Interviewer: The target is a bacterial GIY-YIG domain-containing protein: MHAYPGTYTLVFRSSVEKPIKIGKLGTLFVKSGYYAYVGSAFGPGGLKARINHHVNRSSRPHWHLDYLRPALSVCEIWYTYDQARREHQWATIHSQARNVVQPLPGFGSSDCRCLSHLFFYRSKPSGTYFRRRIRSELNDHARFVIEKPQKNS

The starting binder is an 88-residue minibinder: QHLSRHERRRLLRRWLRDFQRQLARIRRRRARYRARQRAHRQQHHHHHHHHGRGSREEQDERQQRLLRLAEREVLEAMRHFRRQLAAL

The two are predicted to dock like this:
């Protein structure tokens, strides 16, 4: 993964059920299952810096995701170097999934009209299915990459 | 960590208060979308150039569905923790 700008989804596994305070946003009742977080990295350090921050867990929370991260295990990392800002479009595709829930409105959302950039799935969401949705619904989308976390998990 | 009965009761009440605030936010957002949807229908009632929905209208309906699901999740969590509080 390079330090280029782009859009990403982090897929997490949760094996816990407990309330977690998410800064001033509120309390999330974390459920067992899978959480997907959509973000973008168009600032310095690009995707590499942003994704490494979220994967390697911060000691001091800065982002909404930082509060939730200790309860989660990283399963997959989806990303694209597409120069268009795809964050809203990817959030829309996630929101169209069957039985998906956005459990905490305002989570990770910026100026996007999306309710939240955090999604809960009972079953692991498929990166290959998401790629097919991108291909069928979005024009001129760059390569979509699915990576698994490395190193002695 | 082992919590006393009073500490558990206080924690449960704090969580329930947070969920009540979340529920209120969700309901306000749903009300805004319903009001926007009503105004849009009234505006389009007399001009049927298209029988399909506009992109914004589809987006609003999807947001309303997601807010209903989020409300259901918050209500379920509140019911769960109210039972725990009552059991103390």
């Amino acid at each position: 993964m390079h330090a280029y700008p782009g859009t990403y989804t982090l897929v997490f596994r949760s094996s816990v059920e407990k309330p977690i305070k998410i800064g001033k946003l509120g309390t999330l009742f974390v459920k067992s299952g899978y959480y997907a977080y959509v973000g973008s990295a168009f600032g310095p350090g690009g995707l590499k810096a942003r994704i490494n921050h979220h994967v390697n867990r911060s000691s001091r929370p800065h982002w909404h995701l930082d509060y939730l991260r200790p309860a989660l295990s990283v399963c997959e990392i989806w990303y694209t170097y597409d120069q268009a800002r795809r964050e809203h479009q990817w959030a829309t595709i996630h929101s169209q999934a069957r039985n998906v829930v956005q459990p905490l409105p305002g989570f990770g959302s910026s100026d996007c009209r999306c309710l939240s950039h955090l999604f809960f799935y009972r079953s692991k969401p498929s990166g290959t299915y998401f790629r097919r949705r991108i291909r069928s619904e979005l024009n001129d989308h760059a390569r979509f990459v699915i990576e698994k976390p490395q190193k002695n998990s | 960590q082992h919590l006393s009965r009073h500490e558990r009761r206080r924690l449960l009440r704090r969580w329930l208060r947070d969920f009540q605030r979340q529920l209120a936010r969700i309901r306000r957002r749903r009300a805004r979308y319903r009001a926007r949807q009503r105004a849009h229908r009234q505006q389009h009632h007399h001009h049927h150039h298209h029988h399909g929905r506009g992109s914004r209208e589809e987006q609003d309906e999807r947001q309303q569905r997601l807010l209903r699901l989020a409300e259901r999740e918050v209500l379920e969590a509140m019911r769960h923790f109210r039972r725990q509080l009552a059991a103390l």

Where do they meet?

Designer: Two binder helices lie against the target's strand residues Pro19, Lys21, Thr27 and Phe29, its helical Ser95 and Gln96, and loops carrying Lys31, Val101, Pro105 and Leu115. Every structure and outcome here is computed, with none measured in an assay.

Interviewer: The binder's Asp18 forms a salt bridge with target Lys21 and a hydrogen bond with Thr27, while its Glu73 pairs with target Lys31 and touches Val101. Is D18A/E73S bad news for predicted binding?

Designer: Yes, it suffers badly, and no reliable complex emerges. Removing both salt bridges may cost too much, though either mutation could be responsible.

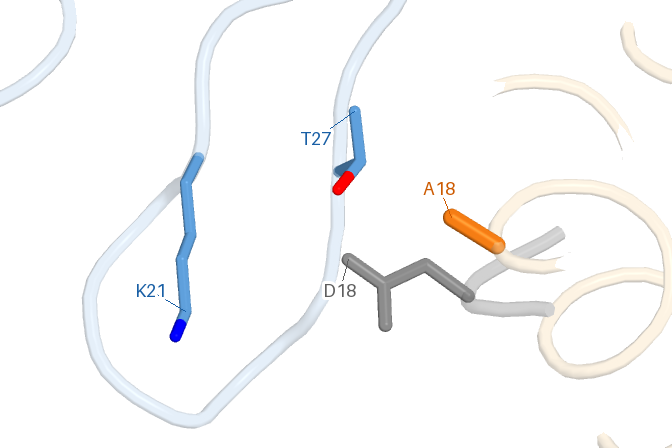
D18A beside target Lys21 and Thr27, with the old side chain gray, the new one orange and target residues blue. Throughout, dashed lines are the polar contacts of just the one model drawn; the text goes by what most predictions agree on, which may be fewer bonds.

Interviewer: Arg62, on the binder's second helix, rests against target Gln96. What happens to predicted binding with R62H?

Designer: It goes up. His62 keeps that contact and also packs against and hydrogen-bonds to target Ser95. The compact ring probably presents its polar atoms at a better distance than long, flexible arginine. This mutant becomes the parent sequence.

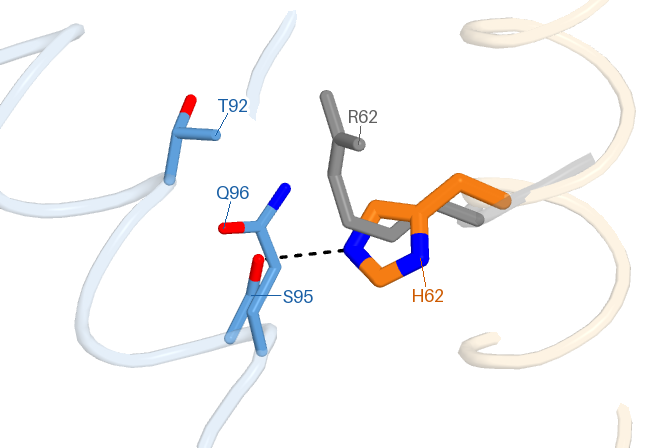
R62H with target Thr92, Ser95 and Gln96.

Interviewer: The binder's Arg29 touches target Leu115, and its Leu66 touches target Ser95 and Gln102. How would you categorise R29E/L66F?

Designer: Strongly affinity-reducing in the prediction, with no dependable pose. A rigid ring may crowd the space around position 66, but the charge reversal could also contribute.

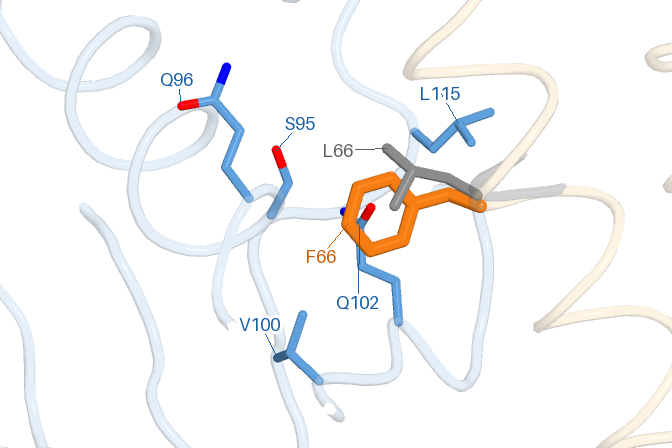
L66F among target Ser95, Gln96, Val100, Gln102 and Leu115.

Interviewer: Phe19, on the binder's first helix, lies against target Thr27 and Phe29, while its Asp60 has no lasting contact. Is F19Y/D60E predicted to bind worse than the parent sequence?

Designer: Yes, far worse, and its placement is uncertain. I suspect tyrosine's hydroxyl, which is costly to bury without a partner, although Glu60 comes with it.

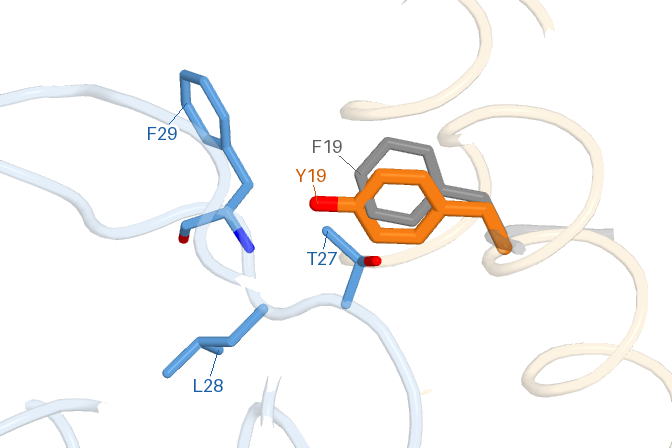
F19Y beside target Thr27, Leu28 and Phe29.

Interviewer: D18Y/F19T changes neighbouring binder residues that both touch target Thr27. Is it favourable for predicted binding?

Designer: No, very unfavourable, with no convincing complex. Threonine offers less nonpolar surface and suits helices poorly, while Tyr18 gives up the charge that pairs with target Lys21. Both could matter.

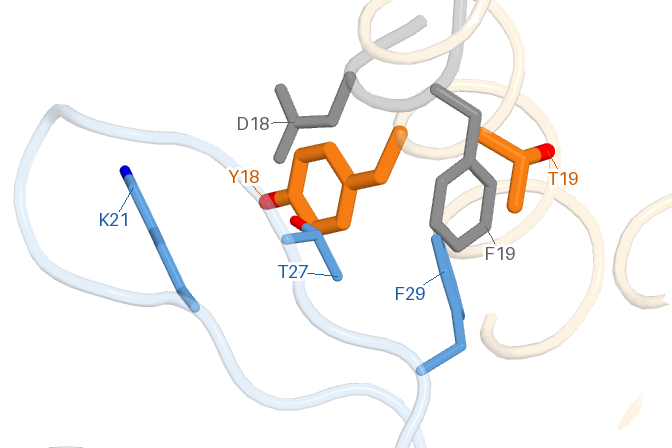
D18Y/F19T with target Lys21, Thr27 and Phe29.

Interviewer: The binder's Trp15 sits against target Pro19. Where does W15F land relative to the parent sequence?

Designer: On par in the prediction. Phe15 touches target Pro19 and Thr27, though binder Leu66 loses its packing elsewhere. A smaller aromatic ring seems sufficient here, but without a clear gain, Trp15 stays.

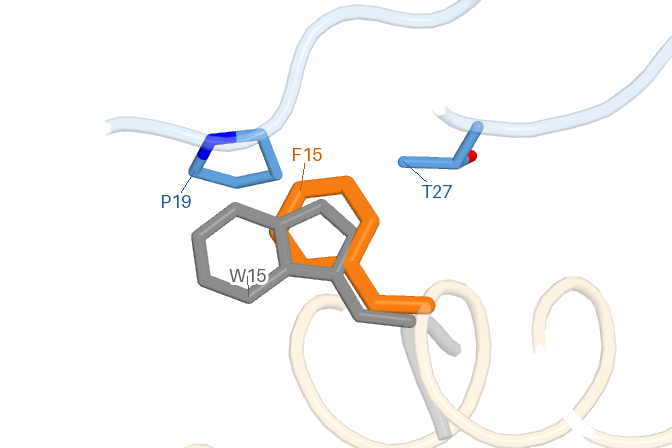
W15F beside target Pro19 and Thr27.

Interviewer: The binder's Leu67 contacts target Leu115, and its Phe81 contacts target Pro19 and Phe29. Does L67A/F81L spell trouble for predicted binding?

Designer: Yes, serious trouble. Ala67 has no stable contact, and Leu81 keeps target Pro19 but loses Phe29. Shrinking both side chains probably weakens two separate hydrophobic patches.

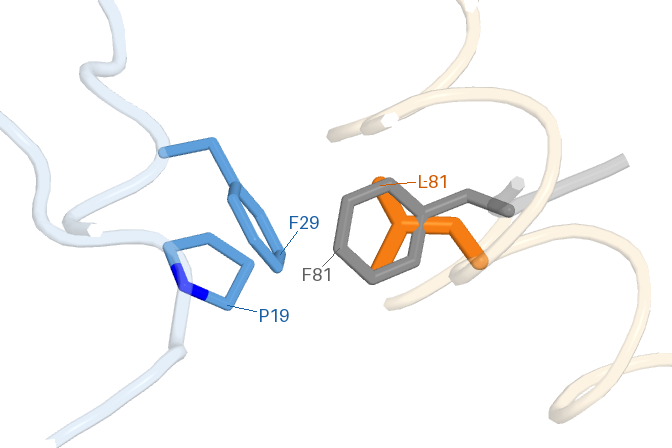
F81L with target Pro19 and Phe29.

Interviewer: F19L/H62Q replaces the binder's ring against target Thr27 and Phe29, and its ring against target Ser95 and Gln96. What happens to binding?

Designer: It likely drops sharply, as the model cannot settle on a pose. Leucine stays hydrophobic and glutamine can still hydrogen-bond, so ring shape may matter at one or both positions.

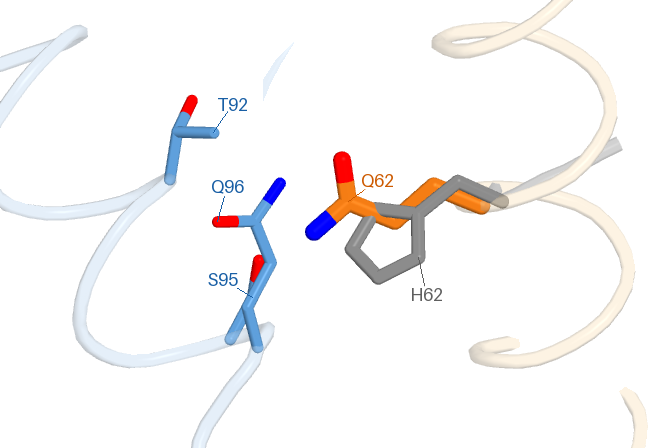
H62Q, overlaid on the earlier design's pose, with target Thr92, Ser95 and Gln96.

Interviewer: F19S/R29K alters the binder's Phe19 again, along with Arg29, which touches target Leu115. Which category does it fall into?

Designer: Predicted to be strongly affinity-reducing, without a trustworthy complex. Lysine preserves the charge, so the likelier cause is small, polar serine leaving target Phe29 poorly covered.

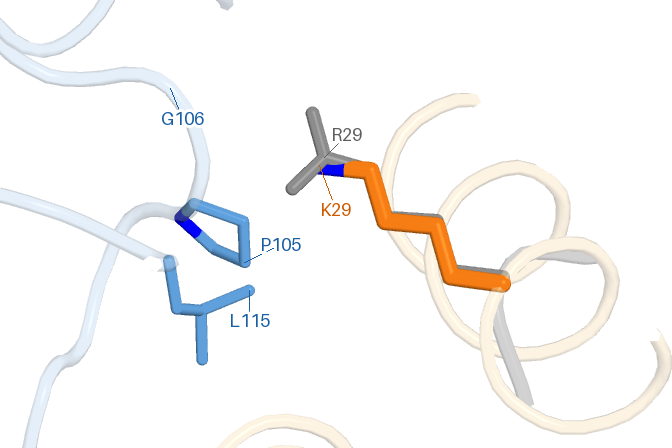
R29K near target Pro105, Gly106 and Leu115.

Interviewer: The binder's Arg13 has no persistent contact, while its Leu66 meets target Ser95 and Gln102. Is R13Q/L66M a worse binder than the parent sequence?

Designer: No, it's predicted to be better. Met66 lies along target Val100, Val101 and Gln102, while Gln13 stays out of contact. Flexible, unbranched methionine may follow this loop better than leucine or phenylalanine, though its effect isn't isolated. Elsewhere, binder Phe19 gains target Pro19, binder Arg29 gains target Pro105, and binder Asp18 loses its salt bridge. Both mutations enter the parent sequence.

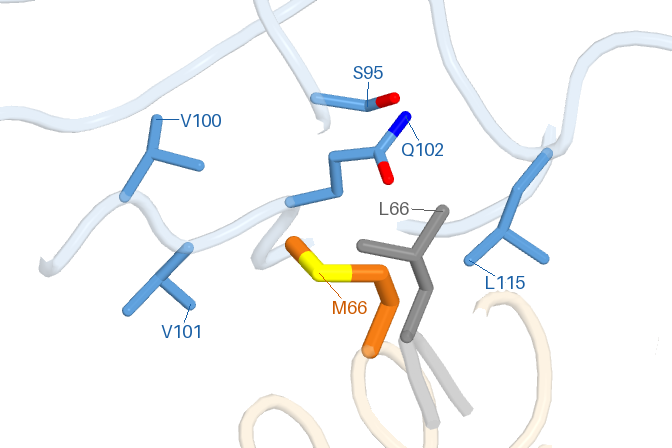
L66M among target Ser95, Val100, Val101, Gln102 and Leu115.

Interviewer: The binder's Ala70 grazes target Val101, Gln102 and Pro103, and its Phe81 rests on target Pro19 and Phe29. Could you say whether A70I/F81Y favours binding?

Designer: It's predicted to be highly unfavourable, with no well-defined pose. Isoleucine may be too bulky so near the loop, or tyrosine's hydroxyl may disturb the nonpolar patch.

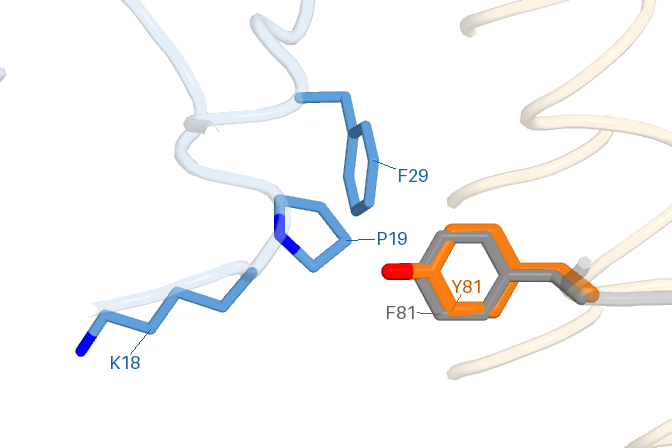
F81Y beside target Lys18, Pro19 and Phe29.

Interviewer: The binder's Asp18 now just touches and hydrogen-bonds to target Thr27, and its Arg36 has no regular partner. Where does D18A/R36F land?

Designer: Above the parent sequence in the prediction, so both mutations are kept. Ala18 still touches target Thr27, binder Trp15 gains target Ile20 and Thr27, and binder Phe19 gains target Leu28. Small, helix-friendly alanine may let the helix settle closer. Phe36 makes no lasting contact, so the contacts cannot explain any part it plays. D18A fared differently earlier, but that was with E73S and with a salt bridge still to lose.

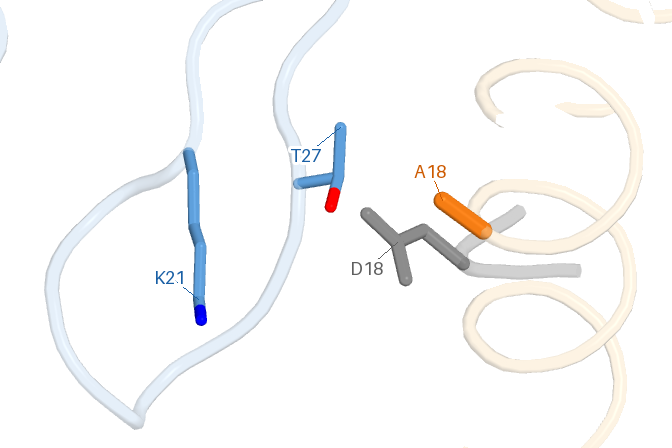
D18A with target Lys21 and Thr27.

Interviewer: The binder's Glu73 pairs with target Lys31 and touches Val101, while its Ala77 sits on target Phe29. Is E73S/A77D bad news?

Designer: Yes, predicted binding suffers greatly. Ser73 hardly reaches either partner. Asp77 forms its own salt bridge to target Lys31, but puts a charge against Phe29, and the first helix loses its recent packing gains. A replacement ion pair apparently cannot compensate. Both mutants containing E73S fare badly, which casts suspicion on it without proving the case.

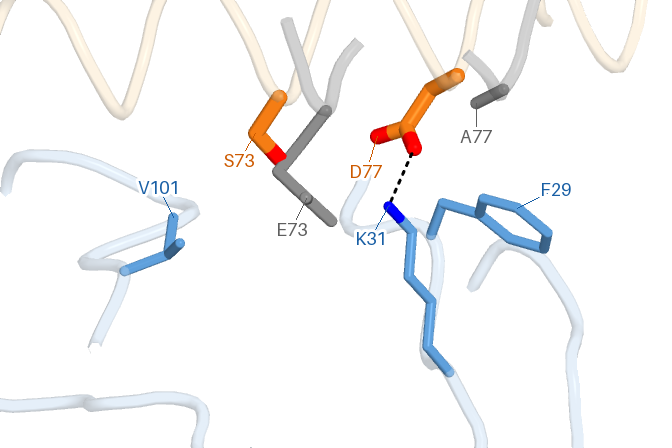
E73S/A77D beside target Phe29, Lys31 and Val101.

Interviewer: The binder's Gln22 hydrogen-bonds to the backbone of target Thr27, and its Ala70 now rests on target Pro103. What does Q22A/A70P do to binding?

Designer: It likely falls steeply, and no credible pose remains. Alanine cannot make that side-chain hydrogen bond, and proline tends to break helices. Either could be enough.

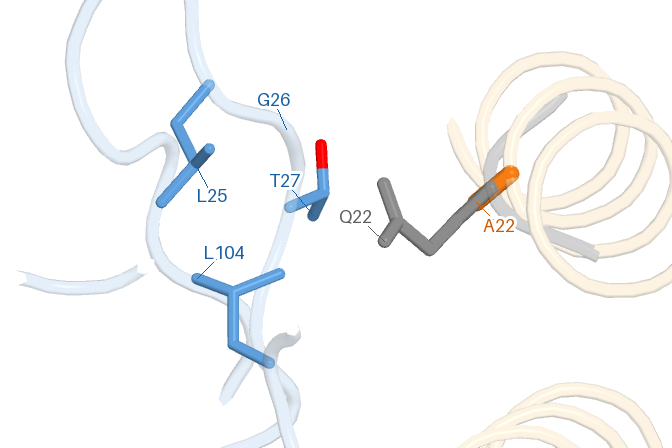
Q22A, overlaid on the earlier design's pose, with target Leu25, Gly26, Thr27 and Leu104.

Interviewer: The binder's Gln63 brushes target Arg113 and Leu115, and its Glu76 forms a salt bridge with target Lys31. How would you classify Q63L/E76Q?

Designer: Affinity-neutral in the prediction, so the parent sequence stands. Leu63 packs against target Leu115, while Gln76 only skims Lys31. The gain and loss may cancel, or both may be minor, since binder Glu73 remains to pair with that lysine.

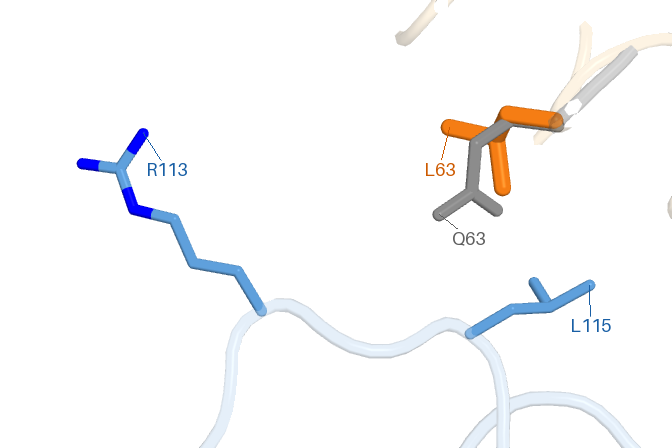
Q63L near target Arg113 and Leu115.

Interviewer: The binder's Phe19 now touches target Pro19, Thr27, Leu28 and Phe29, and its Arg29 touches target Pro105. Is F19A/R29K worse than the parent sequence?

Designer: Yes, predicted binding is weaker. Lys29 keeps its contact, but Ala19 retains only target Phe29. Lost ring packing is the probable cost, perhaps softened by new contacts such as binder Gln22 against target Phe29 and binder Tyr33 against target Leu115.

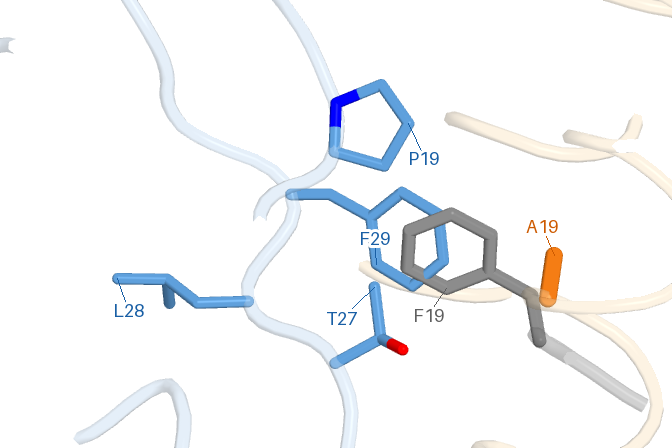
F19A with target Pro19, Thr27, Leu28 and Phe29.

Interviewer: F19A/Q22I removes the same ring and replaces the binder's Gln22, which bonds to the backbone of target Thr27. Is that favourable?

Designer: No, it's predicted to be very unfavourable, with no reliable placement. F19A does less harm alongside R29K, which suggests that Gln22 helps hold the helix once the ring is gone. Isoleucine cannot supply its hydrogen bond.

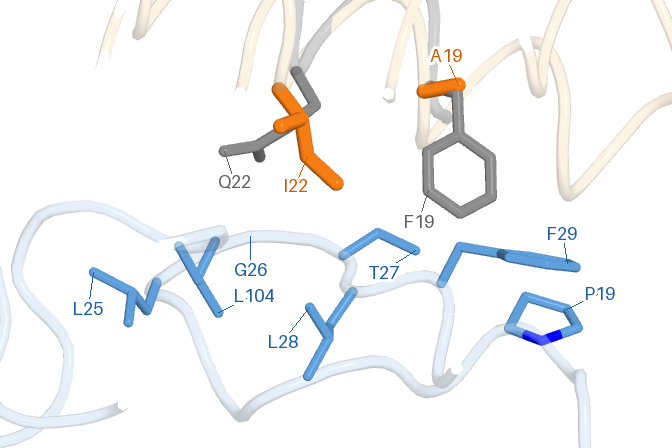
F19A/Q22I, overlaid on the earlier design's pose, with target Pro19, Leu25, Gly26, Thr27, Leu28, Phe29 and Leu104.

Interviewer: F19Y/R29K changes the binder's ring on the target strands and its arginine against target Pro105. Where does this mutant land?

Designer: Far below the parent sequence in the prediction, with no settled complex. It differs from F19A/R29K only at position 19, so tyrosine appears less tolerable there than alanine. The site probably lacks room or a partner for the hydroxyl.

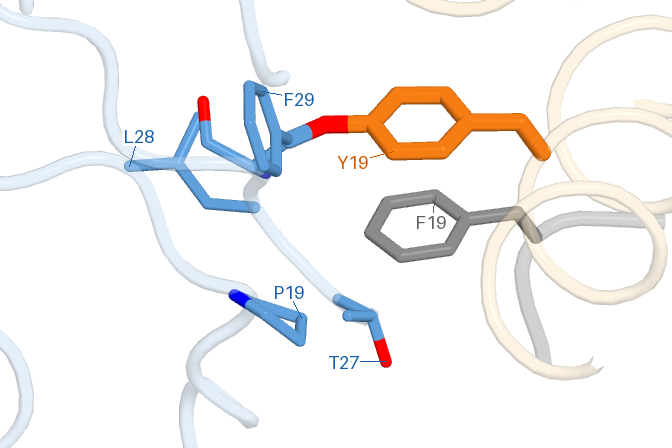
F19Y with target Pro19, Thr27, Leu28 and Phe29.

Interviewer: Which design comes out best overall?

Designer: The one carrying R13Q/D18A/R36F/R62H/L66M, which has a confidently modelled interface and is predicted to bind far better than the start: QHLSRHERRRLLQRWLRAFQRQLARIRRRRARYRAFQRAHRQQHHHHHHHHGRGSREEQDEHQQRMLRLAEREVLEAMRHFRRQLAAL

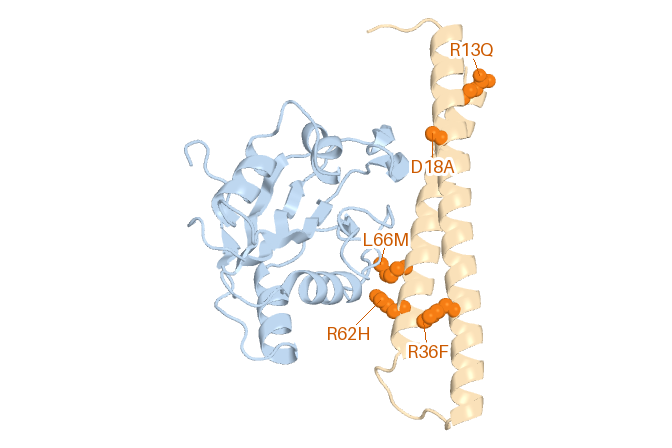
The whole final complex, with the target pale blue, the binder pale orange and side chains that differ from the start as orange spheres.

Interviewer: What does this target want from a binder?

Designer: The predictions favour nonpolar rings over the target's Pro19 and Phe29 patch: phenylalanine at binder positions 19 and 81, and tryptophan or phenylalanine at 15. Beside them, they favour alanine at 18 and glutamine at 22, which bonds to the backbone of target Thr27.

Along the second helix, they favour histidine at 62 for target Ser95, methionine at 66 for the target's Val100 to Gln102 stretch, and leucine at 67 for target Leu115. Small alanines suit 70 and 77, and glutamate at 73 pairs with target Lys31, while the charge at 76 looks more negotiable.

They discourage shrinking the rings at 19 and 81 or adding hydroxyls to them, a rigid ring at 66, bulk or proline at 70, and a charge at 77. Most of these preferences are inferred from paired mutations, and only His62 shows a predicted gain on its own.